The target was a 2OG-Fe(II) oxygenase superfamily protein from Pricia antarctica.

Target sequence: MEIVPSGERGTNTFYDRENDYLDIHRDIDKCDLTLITCLYSALPPNSANGLLYLYLERQNEDLSSIYADRFWGYRTIALKPGQSILLQGGLVPNGINPMQANHRRIISALCYKRIS

Starting nanobody, numbered sequentially like the target: QVQLVESGGGLVQTGGSLRLSCAASGRTFSTLEMGWFRQAPGKEREFVSSIMLVGGITFYANSVKGRFTISRDNAKNTVYLQMNSLKAEDTAVYYCAATSLPNPDEPNSKPKIYWGQGTQVTVSS

Predicted starting complex, target first:
Amino acid sequence: MEIVPSGERGTNTFYDRENDYLDIHRDIDKCDLTLITCLYSALPPNSANGLLYLYLERQNEDLSSIYADRFWGYRTIALKPGQSILLQGGLVPNGINPMQANHRRIISALCYKRIS
Amino acid sequence: QVQLVESGGGLVQTGGSLRLSCAASGRTFSTLEMGWFRQAPGKEREFVSSIMLVGGITFYANSVKGRFTISRDNAKNTVYLQMNSLKAEDTAVYYCAATSLPNPDEPNSKPKIYWGQGTQVTVSS
Repeated sequence: MEIVPSGERGTNTFYDRENDYLDIHRDIDKCDLTLITCLYSALPPNSANGLLYLYLERQNEDLSSIYADRFWGYRTIALKPGQSILLQGGLVPNGINPMQANHRRIISALCYKRIS
Repeated sequence: QVQLVESGGGLVQTGGSLRLSCAASGRTFSTLEMGWFRQAPGKEREFVSSIMLVGGITFYANSVKGRFTISRDNAKNTVYLQMNSLKAEDTAVYYCAATSLPNPDEPNSKPKIYWGQGTQVTVSS
């Protein structure tokens, strides 16, 4: 597989307010692959705050079907600072769990497109 | 291991109200989200409502928005579903469900899903 940057600038997302979260979605347009990197994390141990969750085995379902059985078929990813995951976010339904107050997380997201 | 026990189901007239309860017992507190699903005869199970235990964020199926309210009492490990303005199409077995808190050090772990045995809600005219 050959990939190049999409031409879009990357983003840094600050999760620093109580209940910051992303509901179940697919990444939109121009992102065949998304490189997600944790830049900073000040979370308590054994916490679900700000965890990335992925419906890897349900990527062919409509979002309405995912939402209707939302407890099933997801995995959680806890990125430490400096760790990254490469995700087919336009295919894999995904989200980020809510933040508690007084905690902060910074996530970088970079988009790549396949060369075909 | 988590046991979920539903209560509050029953027979009610159209336009009426019921409050369902779901108490979690046994080994507690690796739950991330608790909520309610329902299954009517001849239909697939469908999501009704849920509440995240961290942050208290709530979710509702479109068919119940504005009529149902989910809430929790963390001290009692109990989730409630207040169902108002009930309609015949709300008739179903209602199941409480909970998902385990994921292990943050295991990127491939699947959460466990815990189900109650269900409580019947019947809405009649």

All structures and binding effects were computed, not measured.

The first variant put isoleucine in place of Asn108 in the binder's CDR3, whose backbone hydrogen-bonded to target Arg75. Predicted affinity was higher, and this became the baseline. Ile108 lay against target Arg75 and Ile77, while binder Pro107 and Ser109 gained backbone hydrogen bonds to target Ala78 and Thr76. The nonpolar side chain probably settled CDR3 along this strand, outweighing a lost salt bridge between binder Lys110 and target Glu57.

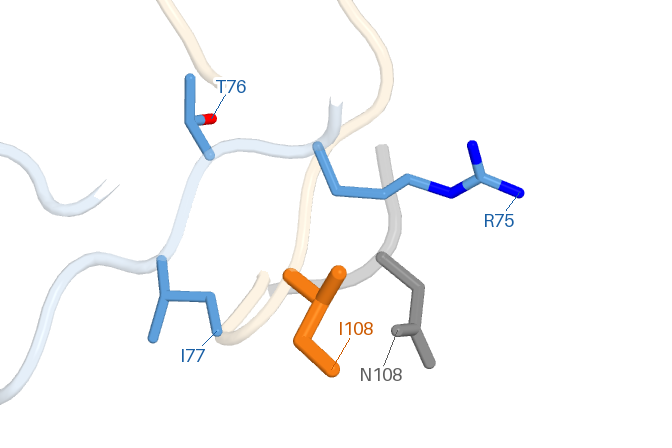
Isoleucine in place of Asn108 near target Arg75, Thr76 and Ile77, with the old side chain gray, the new one orange and target residues blue. Only one of the repeated predictions is pictured each time, with dashes for its possible hydrogen bonds; the discussion ignores those that don't recur across predictions.

Next came leucine in place of Ile57 (CDR2), isoleucine in place of Leu101 and serine in place of Ile113 (both CDR3). On the target, Ile57 had touched Asn19, Tyr21 and Pro98; Leu101, Ala48; and Ile113, Phe71 and Trp72. Computed binding went up, and all three were kept. Leu57 retained Tyr21 and Pro98, Ile101 only grazed the target, and Ser113 hydrogen-bonded to the backbone of Phe71. That bond may have helped, though its contribution was not isolated.

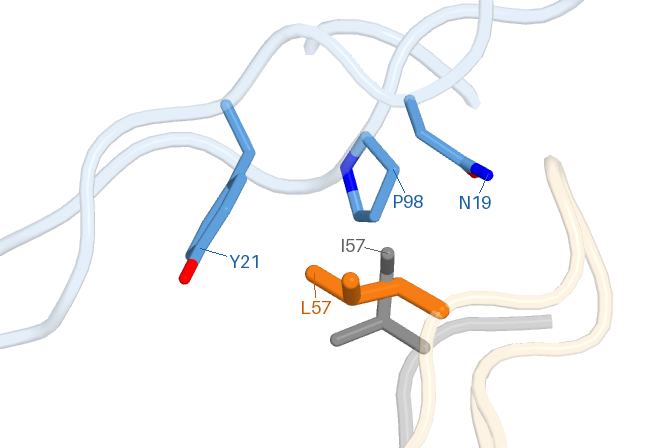
Leucine in place of Ile57, with target Asn19, Tyr21 and Pro98.

Phenylalanine in place of Leu32 (CDR1) was combined with threonine in place of Ser50 (CDR2) and leucine in place of Ser113. Leu32 had contacted target Ala48, while both serines met target Phe71. The variant was predicted to bind much worse and was dropped. Phe32 reached target Leu51 and Tyr53, but Thr50 made only faint contact, Leu113 gave up the hydrogen bond, and binder Arg45 lost its salt bridge to target Asp69. Extra bulk around Phe71 may have shifted the binder.

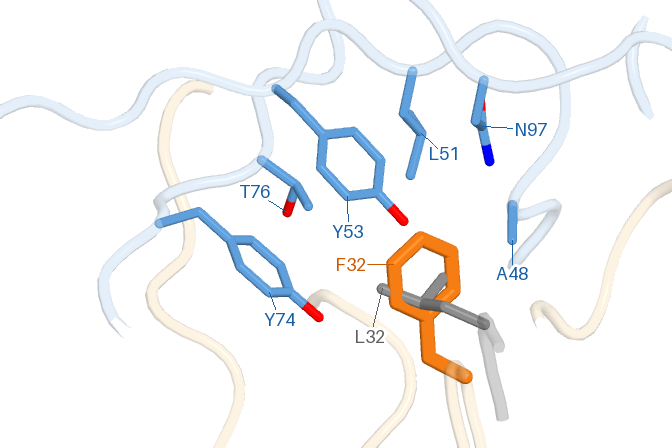
Phenylalanine in place of Leu32, with target Ala48, Leu51, Tyr53 and Tyr74.

Isoleucine was then tried in place of Gly35, a CDR1 residue that just brushed target Phe71. The predicted effect was strongly negative, so the baseline stood. The complex could not be modelled reliably. Glycine probably left room for the Phe71 ring that a branched side chain would fill.

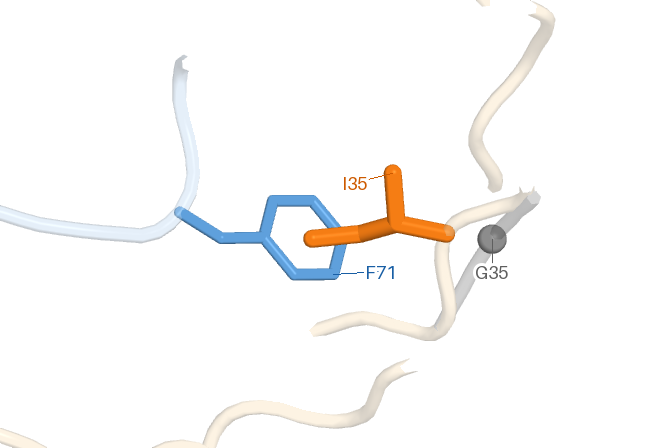
Isoleucine in place of Gly35 near target Phe71, superimposed on the baseline's pose.

A CDR3 variant had isoleucine in place of Thr99, alanine in place of Ser109 and arginine in place of Lys110. Thr99 had touched target Phe71 and hydrogen-bonded to Tyr74, Ser109 had bonded backbone to backbone with target Thr76, and Lys110 had rested against the like-charged target Arg75. Predicted affinity was lower, and none was retained. Ala109 preserved the backbone bond, and Arg110 formed a salt bridge with target Glu57 but remained beside Arg75. Ile99, lacking a hydroxyl, lost the bond to Tyr74, a plausible cost.

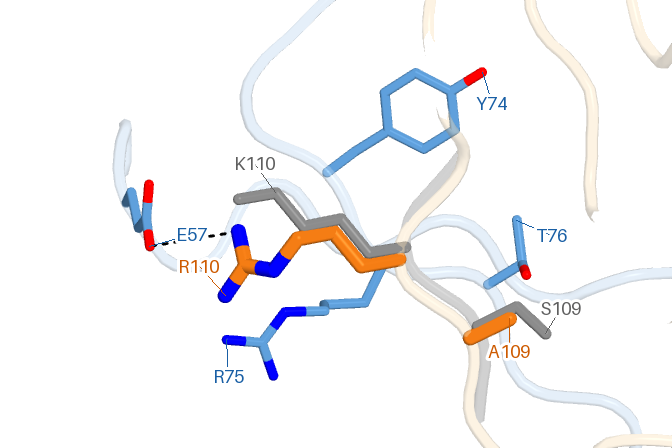
Arginine in place of Lys110 and alanine in place of Ser109, with target Glu57, Tyr74, Arg75 and Thr76.

Another variant carried aspartate in place of Glu33 (CDR1), aspartate in place of Gly55 (CDR2) and isoleucine in place of Leu57. Glu33 had formed a salt bridge with target Arg70 and touched Phe71, the Gly55 backbone had bonded to target Asn19, and Leu57 had met target Tyr21 and Pro98. Computed binding went down sharply, leaving the baseline unchanged. No dependable pose emerged. The shorter Asp33 might have fallen short of Arg70, or Asp55 might have strained its loop.

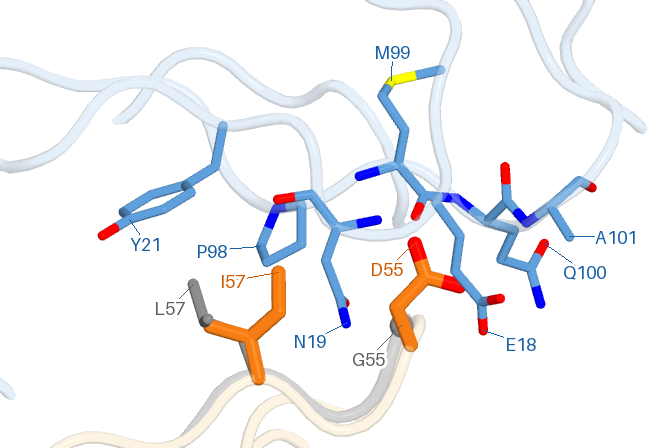
Isoleucine in place of Leu57 and aspartate in place of Gly55, superimposed on the baseline's pose near target Asn19, Tyr21 and Pro98.

Alanine in place of Gly55 then changed only the residue bonded to target Asn19. This variant was predicted to bind worse and was set aside. Ala55 skimmed target Glu18, Asn19 and Pro98 without the hydrogen bond. The loop may need a backbone conformation that glycine adopts most easily.

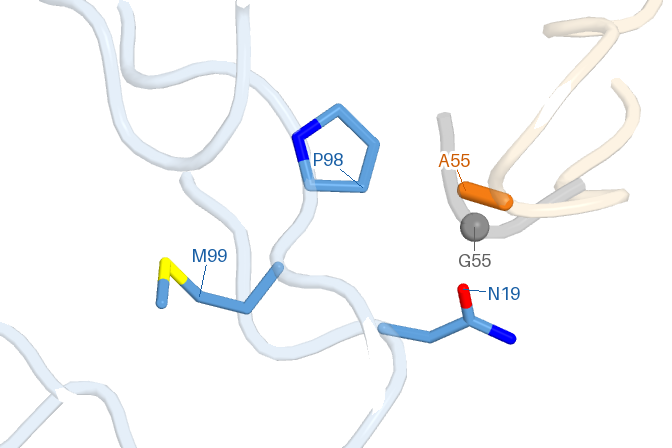
Alanine in place of Gly55, with target Asn19, Pro98 and Met99.

Tyrosine in place of Pro107 was paired with glutamate in place of Lys110. Pro107 had offered its backbone bond to target Ala78, and Lys110 still lay against target Arg75. The predicted effect was positive, and both entered the baseline. Tyr107 kept that bond, covered target Ile77 and Leu79, and hydrogen-bonded to the backbone of Ser84. Glu110 formed a salt bridge with Arg75, although it sat near the like-charged Glu57. Both the added nonpolar contact and the charge reversal could have contributed.

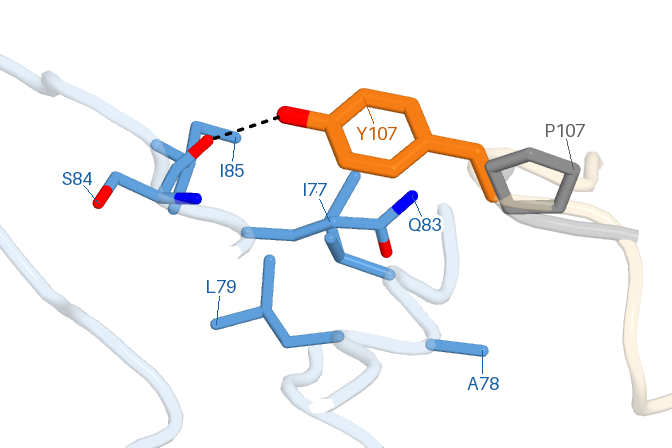
Tyrosine in place of Pro107, with target Ile77, Ala78, Leu79 and Ser84.

The next substitutions were tyrosine in place of Met34 (CDR1), valine in place of Met52 (CDR2) and tryptophan in place of Ala97 (CDR3). Met34 had been marginally in contact with target Phe71, Ala97 had sat against it, and Met52 had reached target Asn97 and Pro98. Predicted affinity was far lower, and the variant was discarded. Its placement on the target was uncertain. The large rings may have crowded Phe71 or disturbed the nanobody's core, and valine would have less reach than methionine.

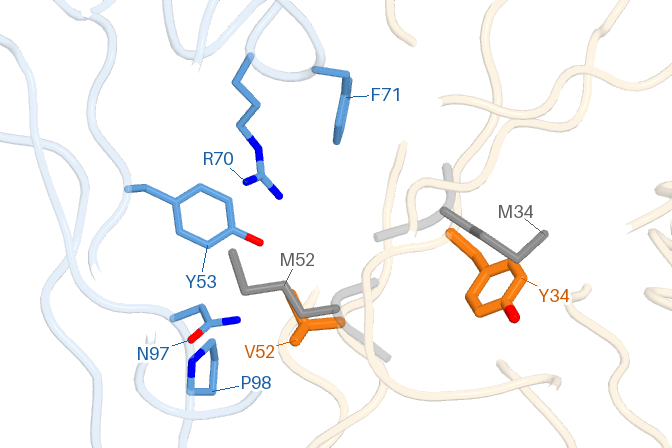
Valine in place of Met52 and tyrosine in place of Met34, with target Arg70, Phe71, Asn97 and Pro98.

Isoleucine in place of Leu57, which contacted target Tyr21 and Pro98, was then tested alone. Computed binding was essentially unchanged, and leucine stayed. Ile57 kept those contacts and added target Asn19, while binder Val54 lost target Gln100. Either isomer seemed to suit this patch, suggesting that the earlier outcomes involving position 57 came from the accompanying substitutions.

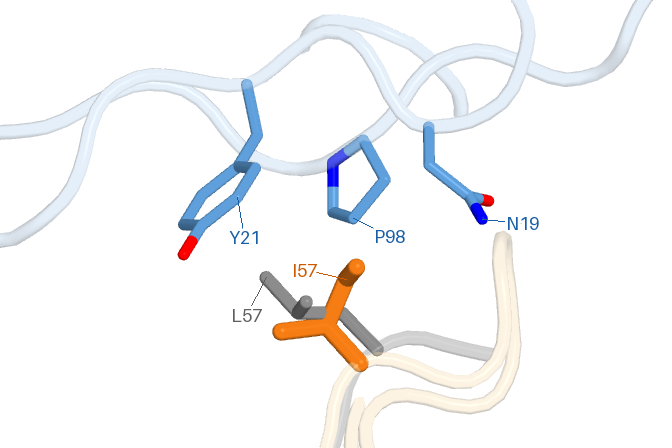
Isoleucine in place of Leu57, with target Asn19, Tyr21 and Pro98.

Histidine in place of Ser50 altered another neighbor of target Phe71. The variant was predicted to bind far worse and was not kept. His50 still touched Phe71, but binder Glu33 lost its contact with that ring and binder Phe47 lost target Arg70. Despite a new hydrogen bond from Glu33 to target Tyr53, the larger side chain apparently upset a close fit.

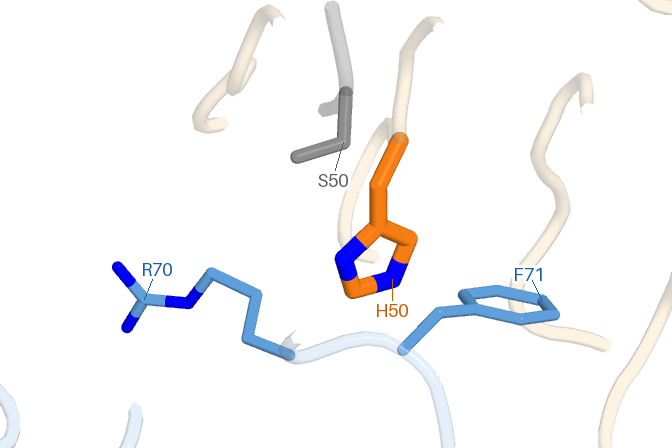
Histidine in place of Ser50, with target Arg70 and Phe71.

Tyrosine in place of Leu32 came with isoleucine in place of Ala97 and valine in place of Tyr107. Leu32 had loosely bordered target Ala48 and its surroundings, Ala97 had touched target Phe71, and Tyr107 had engaged target Ile77, Ala78, Leu79 and Ser84. The predicted effect was negative, so the baseline held. Tyr32 bonded to the Ala48 backbone and Ile97 reached target Trp72, but binder Phe37 and Thr99 lost Phe71. Val107 retained only the Ala78 bond. Either set of losses could explain the result.

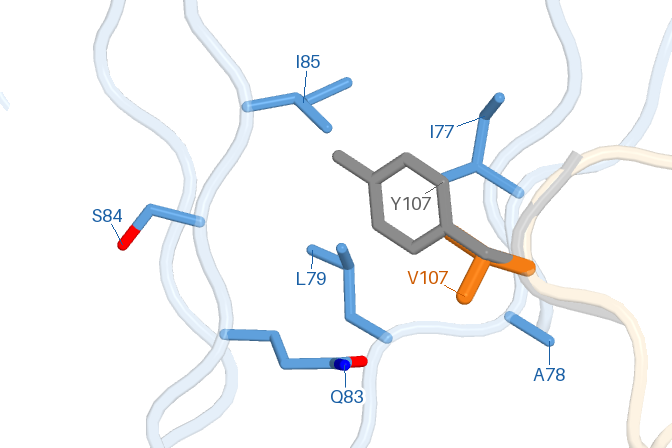
Valine in place of Tyr107, with target Ile77, Ala78, Leu79 and Ser84.

Aspartate in place of Glu33 was next joined by methionine in place of Val54 (CDR2) and tryptophan in place of Glu106 (CDR3). Glu33 had paired with target Arg70, Val54 had touched target Ala48, Asn49 and Gln100, and Glu106 had lightly met target Ala78. Computed binding went down steeply, and all three were dropped. No trustworthy pose was found. Both variants containing Asp33 had ended this way, hinting that glutamate's length mattered, though neither isolated it.

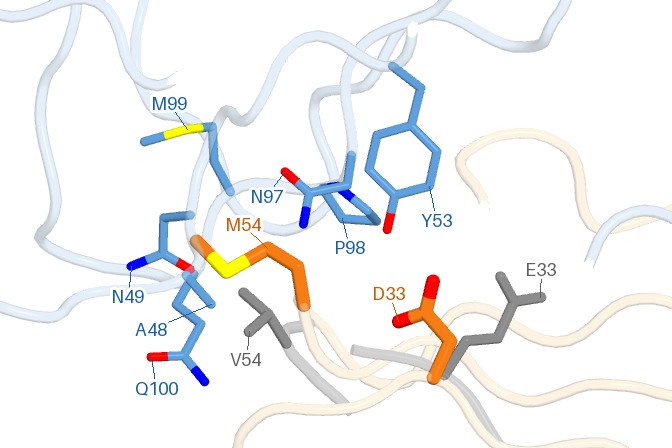
Methionine in place of Val54 and aspartate in place of Glu33, superimposed on the baseline's pose near target Ala48, Asn49, Tyr53 and Gln100.

Methionine in place of Val54 was also tried with tyrosine in place of Phe59 (CDR2) and alanine in place of Ser100 (CDR3). Val54 had the same contacts as before, Phe59 had leaned on target Arg70, and Ser100 had no consistent partner. Predicted affinity was higher, making this the baseline. Met54 kept Ala48 and Asn49, so methionine was evidently tolerated, and Ala100 stayed out of contact. Tyr59 touched target Tyr67 and Arg70 and hydrogen-bonded to Asp23. Its added hydroxyl was a likely, though unproven, source of the gain.

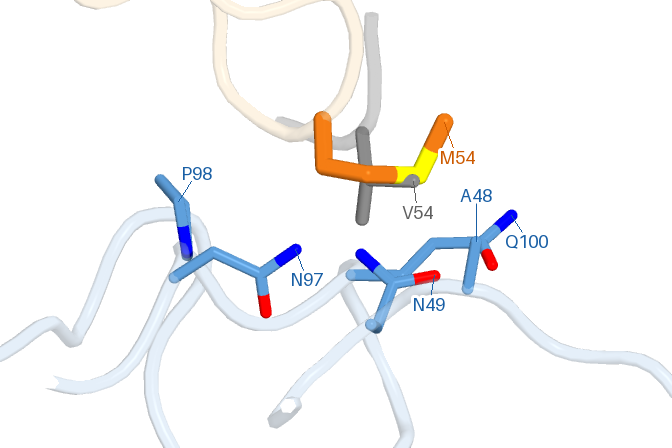
Methionine in place of Val54, with target Ala48, Asn49 and Gln100.

A further variant had methionine in place of Ser50, tyrosine in place of Pro104 (CDR3) and isoleucine in place of Tyr107. Ser50 had adjoined target Phe71, Pro104 had lain along target Asn46, Ser47 and Ala48, and Tyr107 had covered target Ile77 and Leu79 while bonding to Ala78 and Ser84. It was predicted to bind much worse and was rejected. With no reliable pose, the cause was unclear, though it again enlarged position 50 and removed the ring at 107.

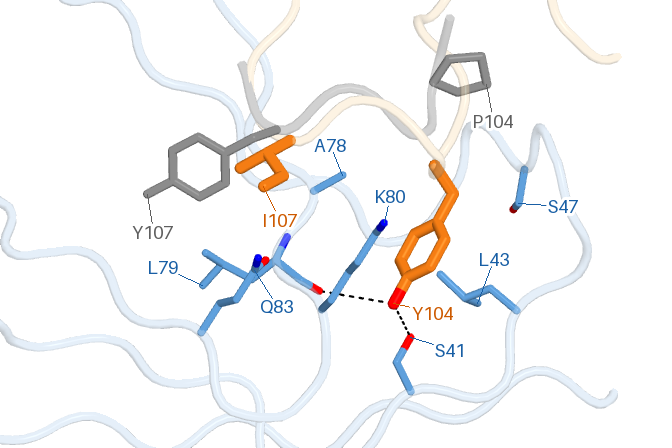
Isoleucine in place of Tyr107 and tyrosine in place of Pro104, with target Ser47, Ala78, Leu79 and Lys80.

The best design carried Met54, Leu57, Tyr59, Ala100, Ile101, Tyr107, Ile108, Glu110 and Ser113. It had a confidently modelled interface and was predicted to bind far better than the starting nanobody.

Final sequence: QVQLVESGGGLVQTGGSLRLSCAASGRTFSTLEMGWFRQAPGKEREFVSSIMLMGGLTYYANSVKGRFTISRDNAKNTVYLQMNSLKAEDTAVYYCAATAIPNPDEYISEPKSYWGQGTQVTVSS

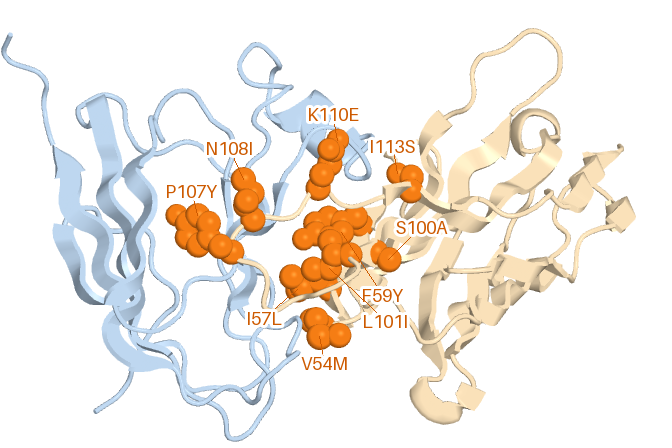
The whole final complex, with the target pale blue, the binder pale orange and side chains that differ from the start as orange spheres.

For this target, the predictions favored a close fit around its Phe71, with small binder residues at Gly35, Ser50 and Ala97 beside the aromatic framework residue Phe37. Nearby, the best design used binder Glu33 to pair with target Arg70, and the hydroxyl-bearing Tyr59, Thr99 and Ser113 to bond with target Asp23, Tyr74 and the Phe71 backbone. Along target Arg75 to Leu79, the predictions favored backbone pairing with CDR3, supported by an aromatic residue at binder position 107, a nonpolar one at 108 and an acidic one at 110. Binder position 57 accepted leucine or isoleucine, while 55 preferred glycine. The clearest things to avoid were added bulk at binder positions 35 and 50 and the loss of Gly55. Shortening Glu33, enlarging Ala97 and replacing Thr99 or Tyr107 also looked unfavorable, but were tested only in combinations.